# Editing a nanobody against human SPTBN5

The target was human spectrin beta chain, non-erythrocytic 5 (SPTBN5).

Target sequence: TPTMEGSLEFKQHLLPGGRQPSSSSWDSCRGNLQGSSLSLFLDERMAAEKVASIALLDLTGARCERLRGRHGRKHTFSLRLTSGAEILFAAPSEEQAESWWRALGSTAA

Starting nanobody, numbered sequentially like the target: DVQLVESGGGLVQPGGSLRLSCAASGRTFSSYAMGWFRQAPGKEREFIGAISWRSGSTYYAVSEKGRFTISRDNSKNTLYLQMNSLRPEDTAVYYCAAKSGFTWELPTEYDYWGQGTLVTVSS

A model of the two together, with the target as the first chain:
Amino acid sequence: TPTMEGSLEFKQHLLPGGRQPSSSSWDSCRGNLQGSSLSLFLDERMAAEKVASIALLDLTGARCERLRGRHGRKHTFSLRLTSGAEILFAAPSEEQAESWWRALGSTAA
Amino acid sequence: DVQLVESGGGLVQPGGSLRLSCAASGRTFSSYAMGWFRQAPGKEREFIGAISWRSGSTYYAVSEKGRFTISRDNSKNTLYLQMNSLRPEDTAVYYCAAKSGFTWELPTEYDYWGQGTLVTVSS
Repeated sequence: TPTMEGSLEFKQHLLPGGRQPSSSSWDSCRGNLQGSSLSLFLDERMAAEKVASIALLDLTGARCERLRGRHGRKHTFSLRLTSGAEILFAAPSEEQAESWWRALGSTAA
Repeated sequence: DVQLVESGGGLVQPGGSLRLSCAASGRTFSSYAMGWFRQAPGKEREFIGAISWRSGSTYYAVSEKGRFTISRDNSKNTLYLQMNSLRPEDTAVYYCAAKSGFTWELPTEYDYWGQGTLVTVSS
């Protein structure tokens, strides 16, 4: 049973090593937080069938911060991994963004 | 799994342009991050750039900044590389590659590879 799951948009802000991508745009996914791992799937069907995960993120040592409407979205938070990668997320509502932020923060610390 | 076939290579004069295509077949093309690489004779395979699954983030090698553009059309299961201002140093076999997860520049992170298409830039 996941700690948290739901629809998210995400944007790769920094690559591993802290390098910026040449361009970056928001994409959609279904997020699934289990233990210290965050899985991102193409959609709800793929998440349910565990088919073709688009990312598996180890949250050990990660930092999670709430953002205030940056990068063209309103309900956002960031996740900075120990690799130096940074991913921005946007939830469908402020309530969901807060829930994700709390769940990720308690896992990452 | 995905199978990849590059096309569009050929002989082009210096300063010219060429668009390479990478046709994908198999399941879930849209769930893969895609990259372009090239290999000149006697050299290691060199990263050109990558694009996330749906028309998402792009990342280019610093040396190719401004001349090459990567795009994808998920409705046609096709990845593209637009190359402009070509130079003799761009002569190489060009490969497309696919992986699950975020974009990355190391060849060892890519699970599926095409057979390559030759680009020759010569007068």

All structures and outcomes here were computed, with none measured in an assay.

Design 1. Trp53→Asn + Thr58→Pro altered the nanobody's CDR2, where Trp53 rested against target Phe10 and Ile54, and Thr58 hydrogen-bonded to target Ser23. Upon these edits, the complex was predicted to form less readily, and the starting nanobody remained the parent sequence. No reliable binding geometry emerged. Asparagine offers little nonpolar surface and proline lacks a backbone NH, so either could have been responsible.

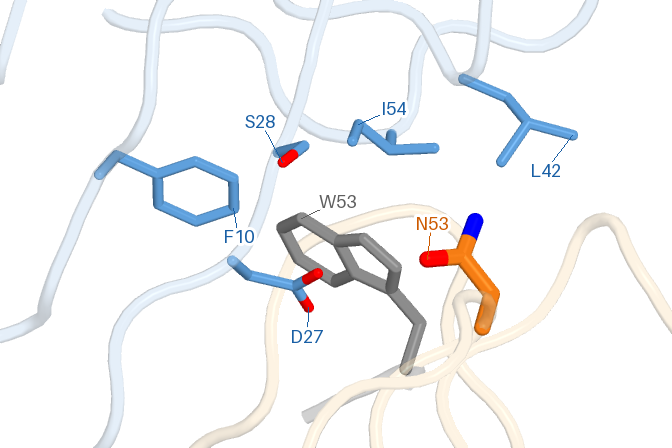
Trp53→Asn near target Phe10 and Ile54, with the old side chain gray, the new one orange and target residues blue. These views use one predicted model apiece and draw its polar contacts as dashes; the discussion ignores those that don't recur across predictions.

Design 2. Ser30→Trp + Gly56→Leu enlarged a CDR1 serine that grazed target Leu42 and a CDR2 glycine with no stable target contact. With both in place, predicted binding stayed level, and neither was kept. The nanobody could not be placed with confidence, so the role of the added bulk was unclear.

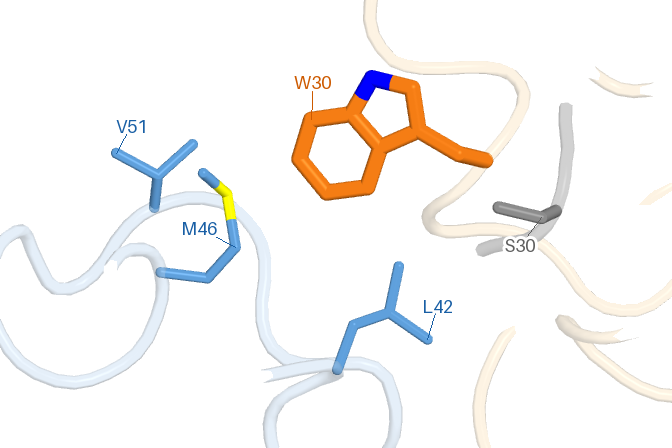
Ser30→Trp near target Leu42, Met46 and Val51.

Design 3. Ser31→Thr + Ser55→Gly replaced two lightly engaged serines, the first beside target Ala52 and Ile54, the second beside target Ser25. Modelling suggested that the pair enhanced recognition, and this became the parent sequence. Thr31 packed against target Met46, Ala52 and Ile54, while binder Gly56 gained backbone hydrogen bonds to target Ser25. The extra methyl group may have improved packing, or glycine may have let CDR2 settle closer.

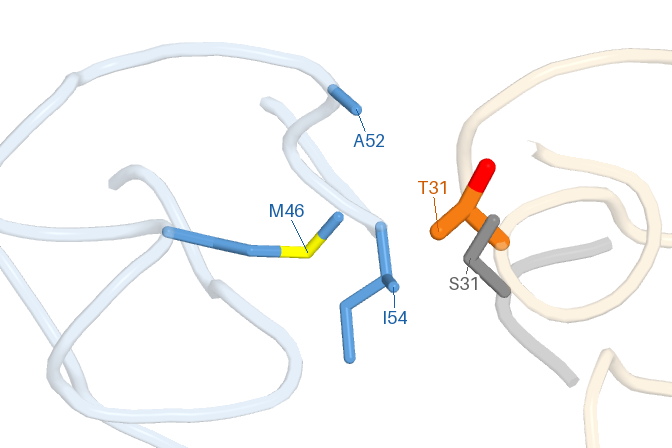
Ser31→Thr beside target Met46, Ala52 and Ile54.

Design 4. Thr31→Ser + Ser100→Thr removed the methyl group near target Met46, Ala52 and Ile54 and added one in CDR3, where Ser100 skimmed target Ile54. Predicted binding moved upward, and both edits were carried forward. Ser31 made only light contacts, but Thr100 packed against target Ile54 and binder Thr28 against target Met46. Threonine at position 31 thus appeared dispensable, at least with this new packing.

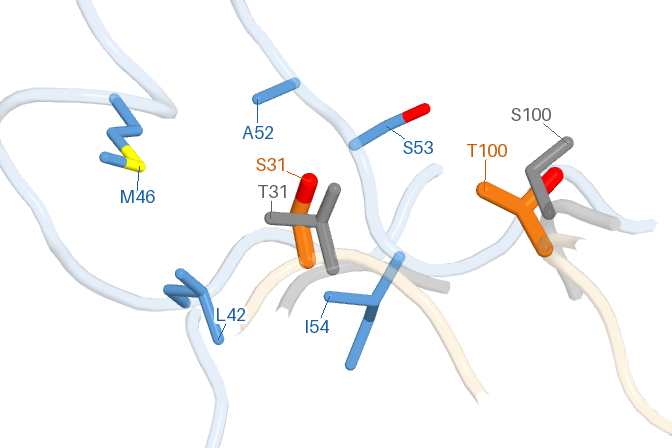
Thr31→Ser + Ser100→Thr with target Met46, Ala52 and Ile54.

Design 5. Ala50→Gly + Thr100→Ser trimmed a CDR2 alanine with no lasting target contact and the threonine lying against target Ile54. The variant's predicted affinity increased, making it the parent sequence. Ser100 still packed against target Ile54, and binder Thr103 now met target Pro16. Gly50 had no steady target partner, so any contribution from it was probably indirect, perhaps through loop positioning.

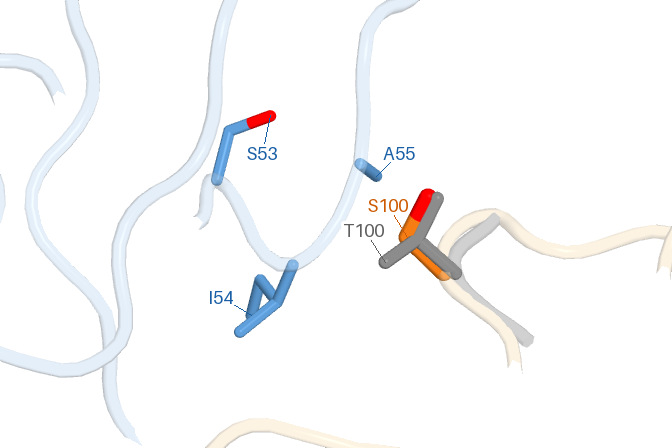
Thr100→Ser beside target Ser53, Ile54 and Ala55.

Design 6. Ser100→Val alone changed the serine resting on target Ile54. All told, the variant was predicted to bind far more weakly and was dropped. Valine still met target Ile54, but among other shifts, binder Phe102 lost its backbone hydrogen bond to target Gln12 and binder Thr103 left target Pro16. Because similarly shaped threonine had been tolerated, the missing hydroxyl was a likelier cause than branching. A hydrophobic neighbour does not always call for a hydrophobic side chain.

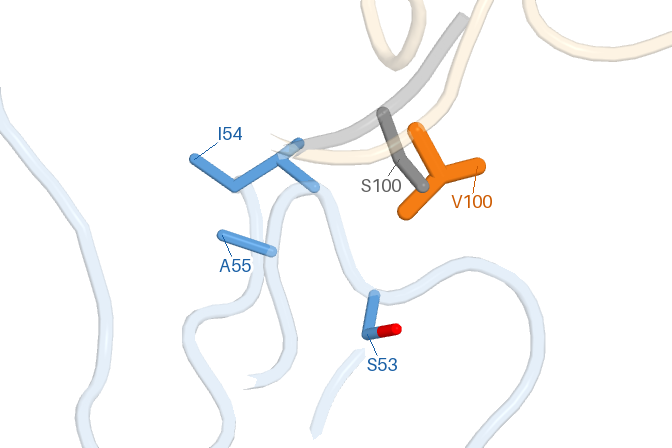
Ser100→Val beside target Ser53, Ile54 and Ala55.

Design 7. Ser30→Arg + Ser57→Thr changed one serine that brushed target Leu42 and another that lay against target Ser24 and hydrogen-bonded to the target's Ser25 backbone. The modelled complex formed about as readily, leaving the parent sequence unchanged. Arg30 packed against target Leu42 and Met46 but approached the like-charged target Arg45. Thr57 bonded to target Ser24 and met target Pro21, which binder Tyr59 released. Gains and losses plausibly cancelled.

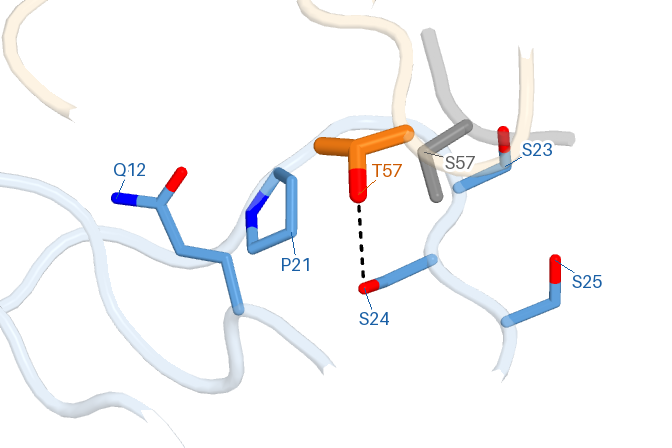
Ser57→Thr near target Pro21, Ser24 and Ser25.

Design 8. Thr28→Leu + Ser30→Arg lengthened two CDR1 residues that lightly touched target Met46 and Leu42, respectively. With these in place, computed binding stayed level, and the parent sequence stood. Leu28 packed against target Met46, a natural hydrophobic pairing, while Arg30 again sat near target Arg45. Repulsion may have offset the packing, or this patch may have contributed little.

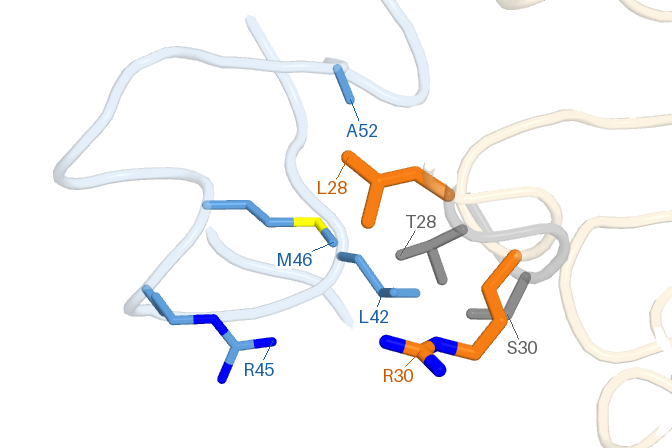
Thr28→Leu + Ser30→Arg with target Leu42, Arg45 and Met46.

Design 9. Thr28→Ile + Ser57→Thr + Thr103→Asn spanned all three loops. Thr28 had grazed target Met46, Ser57 had engaged target Ser24 and Ser25, and Thr103 had rested on target Pro16. Modelling suggested that the combination probably hindered recognition, and it was set aside. Ile28 packed against target Met46, Thr57 met target Pro21 and Ser24, and Asn103 stayed on target Pro16. However, binder Tyr59, Val62 and Ser100 lost packing against target Pro21, Arg19 and Ile54, respectively, perhaps outweighing the gains.

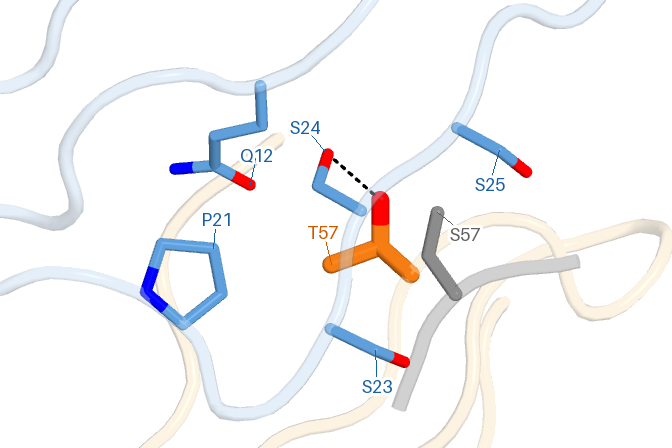
Ser57→Thr among target Pro21, Ser23, Ser24 and Ser25.

Design 10. Ser100→Thr + Gly101→Asp changed two neighbours that held target Ile54, the first by packing and the second by a hydrogen bond between backbones. Predicted binding moved sharply downward, and the pair was discarded. Both new residues made only glancing contacts, and that bond disappeared. Since Thr100 had been tolerated in design 4, aspartate was the likelier cause, bringing bulk and charge where the backbone approached a hydrophobic residue.

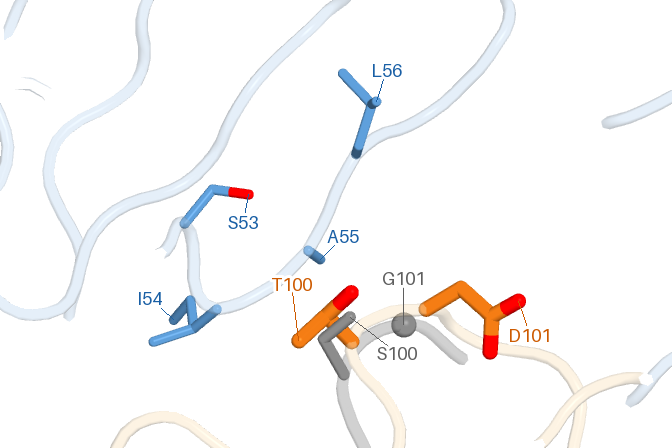
Ser100→Thr + Gly101→Asp along target Ser53, Ile54, Ala55 and Leu56.

Design 11. Ser30→Arg + Ser100→Thr revisited the serines that brushed target Leu42 and packed against target Ile54, respectively. The variant's predicted affinity increased slightly, and it became the parent sequence. Arg30 lay against target Leu42 despite the nearby target Arg45, and Thr100 kept the contact with target Ile54. A little more buried nonpolar surface could explain the gain, though neither edit could be credited alone.

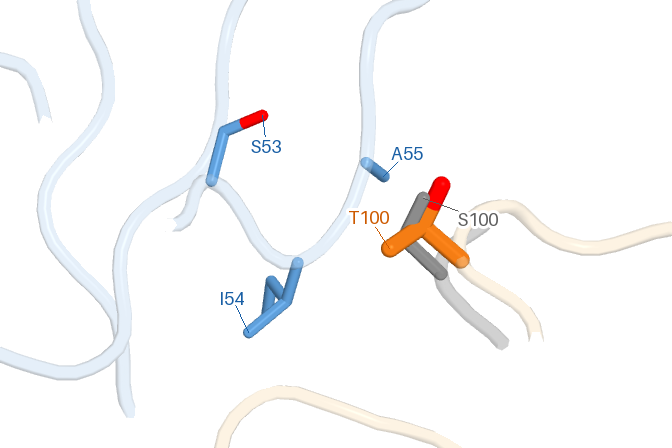
Ser100→Thr beside target Ser53, Ile54 and Ala55.

Design 12. The edits were Arg54→Asn + Thr58→Val + Tyr59→Leu + Thr103→Leu. Arg54 had formed a salt bridge with target Asp27 and bonded to the target backbone at Ser28 and Leu42. Thr58 had hydrogen-bonded to target Ser22 and Ser23, Tyr59 had covered target Leu15 and Pro21, and Thr103 had met target Pro16. Overall, the variant was predicted to bind far more weakly and was not kept. It had no dependable modelled geometry, but removing a positive charge and several hydroxyl groups plausibly undid the polar pairing.

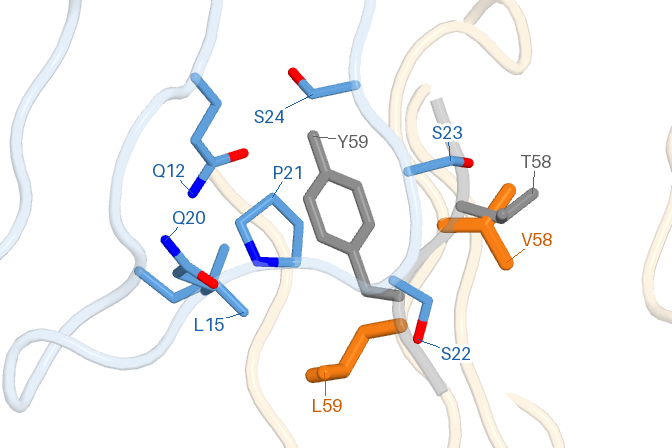
Thr58→Val + Tyr59→Leu near target Leu15, Pro21, Ser22 and Ser23.

Design 13. Arg30→Ser + Ser52→Thr changed the arginine beside target Leu42 and Arg45 and a CDR2 serine with no consistent target contact. Upon these edits, the modelled complex formed less readily, so the parent sequence was retained. Ser30 only skimmed target Leu42, and Thr52 found no steady partner. Lost packing or crowding within CDR2 could have been responsible, and the contacts did not settle which.

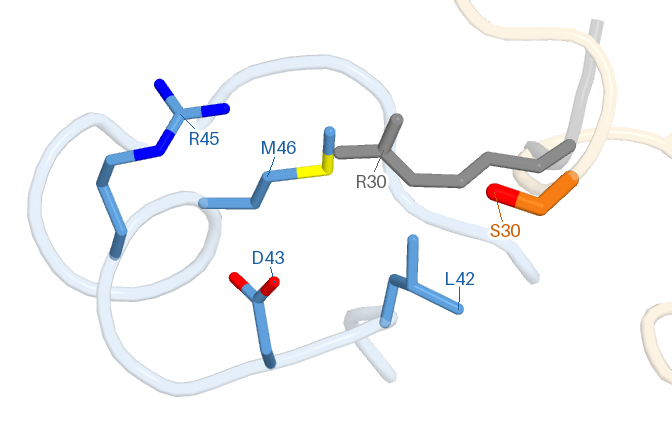
Arg30→Ser near target Leu42, Asp43 and Arg45.

Design 14. Arg30→Trp + Trp53→Tyr + Tyr59→Gln replaced residues that packed, in turn, against target Leu42, target Phe10 and Ile54, and target Leu15 and Pro21. With these in place, predicted binding fell steeply, and none was kept. Trp30 and Tyr53 retained those partners, and Tyr53 added hydrogen bonds to target Asp27 and Ser28. However, Gln59 lost target Pro21, and binder Tyr60 lost packing against target Ser22. The new bonds may not have repaid the smaller aromatic surface in CDR2.

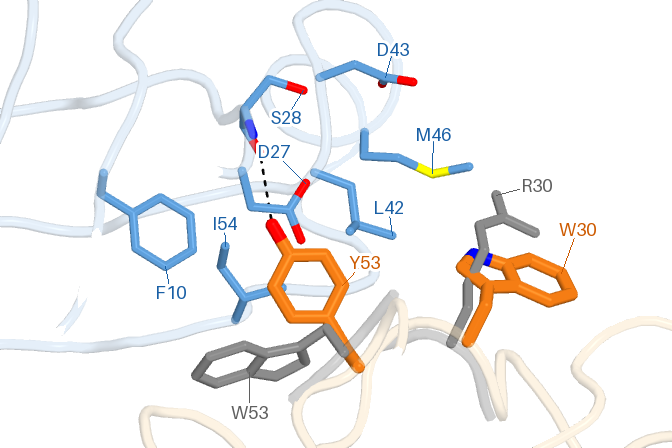
Arg30→Trp + Trp53→Tyr with target Phe10, Asp27, Leu42 and Ile54.

Design 15. The edits were Arg27→Phe + Thr28→Ile + Ser57→Thr + Thr103→Asn. Arg27 had lacked a stable target contact, Thr28 had grazed target Ala52, Ser57 had engaged target Ser24 and Ser25, and Thr103 had rested on target Pro16. Modelling suggested enhanced recognition, and all four entered the parent sequence. Ile28, Thr57 and Asn103 made the same contacts as in design 9, while binder Gly56 and Tyr59 gained hydrogen bonds to target Ser25 and Arg19, respectively. Phe27 had no steady target partner. The contrast with design 9 could reflect an indirect effect of Phe27 or the presence of binder Arg30 and Thr100.

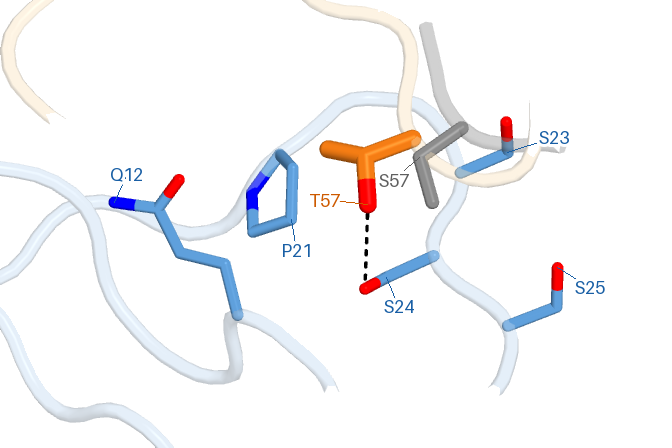
Ser57→Thr with target Pro21, Ser24 and Ser25.

Design 16. Trp53→Tyr + Arg54→Ile + Tyr59→Ser changed the tryptophan on target Phe10 and Ile54, the arginine paired with target Asp27, and the tyrosine meeting target Leu15 and Arg19. Computed binding moved far downward, and the parent sequence stood. Tyr53 kept its packing partners, but Ile54 of the binder could not form the salt bridge, and Ser59 made only faint contacts. Binder Phe102 also lost its bond to target Gln12 and its packing against target Leu40, suggesting that the disruption spread to CDR3.

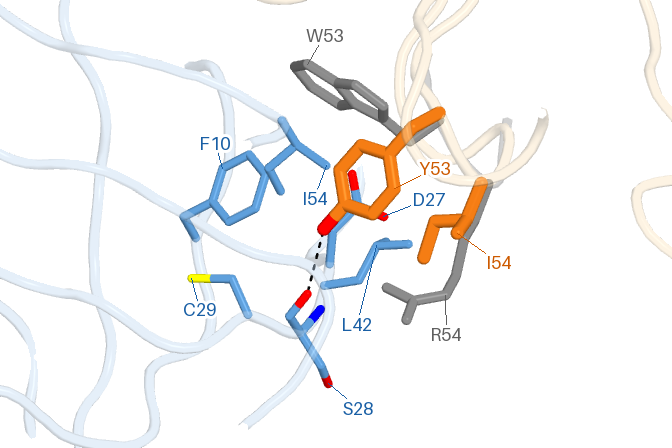
Trp53→Tyr + Arg54→Ile near target Phe10, Asp27, Ser28 and Ile54.

Design 17. Asn103→Ser shortened the residue lying against target Pro16. The variant's predicted affinity was maintained, and the parent sequence kept asparagine. Ser103 only brushed target Pro16, suggesting that close packing there contributed little.

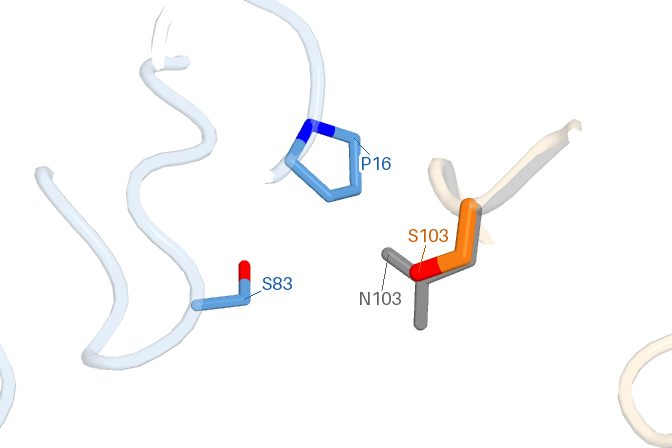
Asn103→Ser near target Pro16 and Ser83.

The best overall was design 15, which had a confidently modelled interface and was predicted to bind far better than the starting nanobody. It carried Arg27→Phe + Thr28→Ile + Ser30→Arg + Ala50→Gly + Ser55→Gly + Ser57→Thr + Ser100→Thr + Thr103→Asn.

Final sequence: DVQLVESGGGLVQPGGSLRLSCAASGFIFRSYAMGWFRQAPGKEREFIGGISWRGGTTYYAVSEKGRFTISRDNSKNTLYLQMNSLRPEDTAVYYCAAKTGFNWELPTEYDYWGQGTLVTVSS

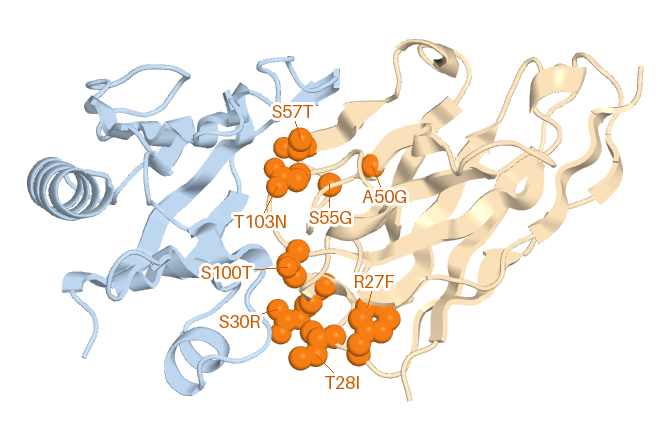
The final complex, with the target pale blue, the binder pale orange and side chains that differ from the start shown as orange spheres.

The predictions favored a binder that kept its aromatic and charged core: Trp53 against target Phe10 and Ile54, Arg54 paired with target Asp27, and Tyr59 on target Leu15. Binder Thr58 and Gly101 added backbone hydrogen bonds, the former to target Ser22 and Ser23 and the latter to target Ile54. Binder Phe102 lay in a largely hydrophobic patch including target Phe10, Leu40, Leu57 and Ile87, and binder Glu105 paired with target Arg19, although neither was ever edited.

Around that core, the predictions favored serine or threonine at binder position 100 and, as parts of combined edits, glycine at 50 and 55 and threonine at 57. The edges were more permissive. Binder Ile28 on target Met46 and binder Arg30, finally paired with target Asp43, accompanied gains only in some combinations, and position 103 accepted small polar residues. The predictions argued against valine at binder position 100, aspartate at 101, and combinations that replaced Trp53, Arg54, Thr58 or Tyr59, even when new contacts appeared in return.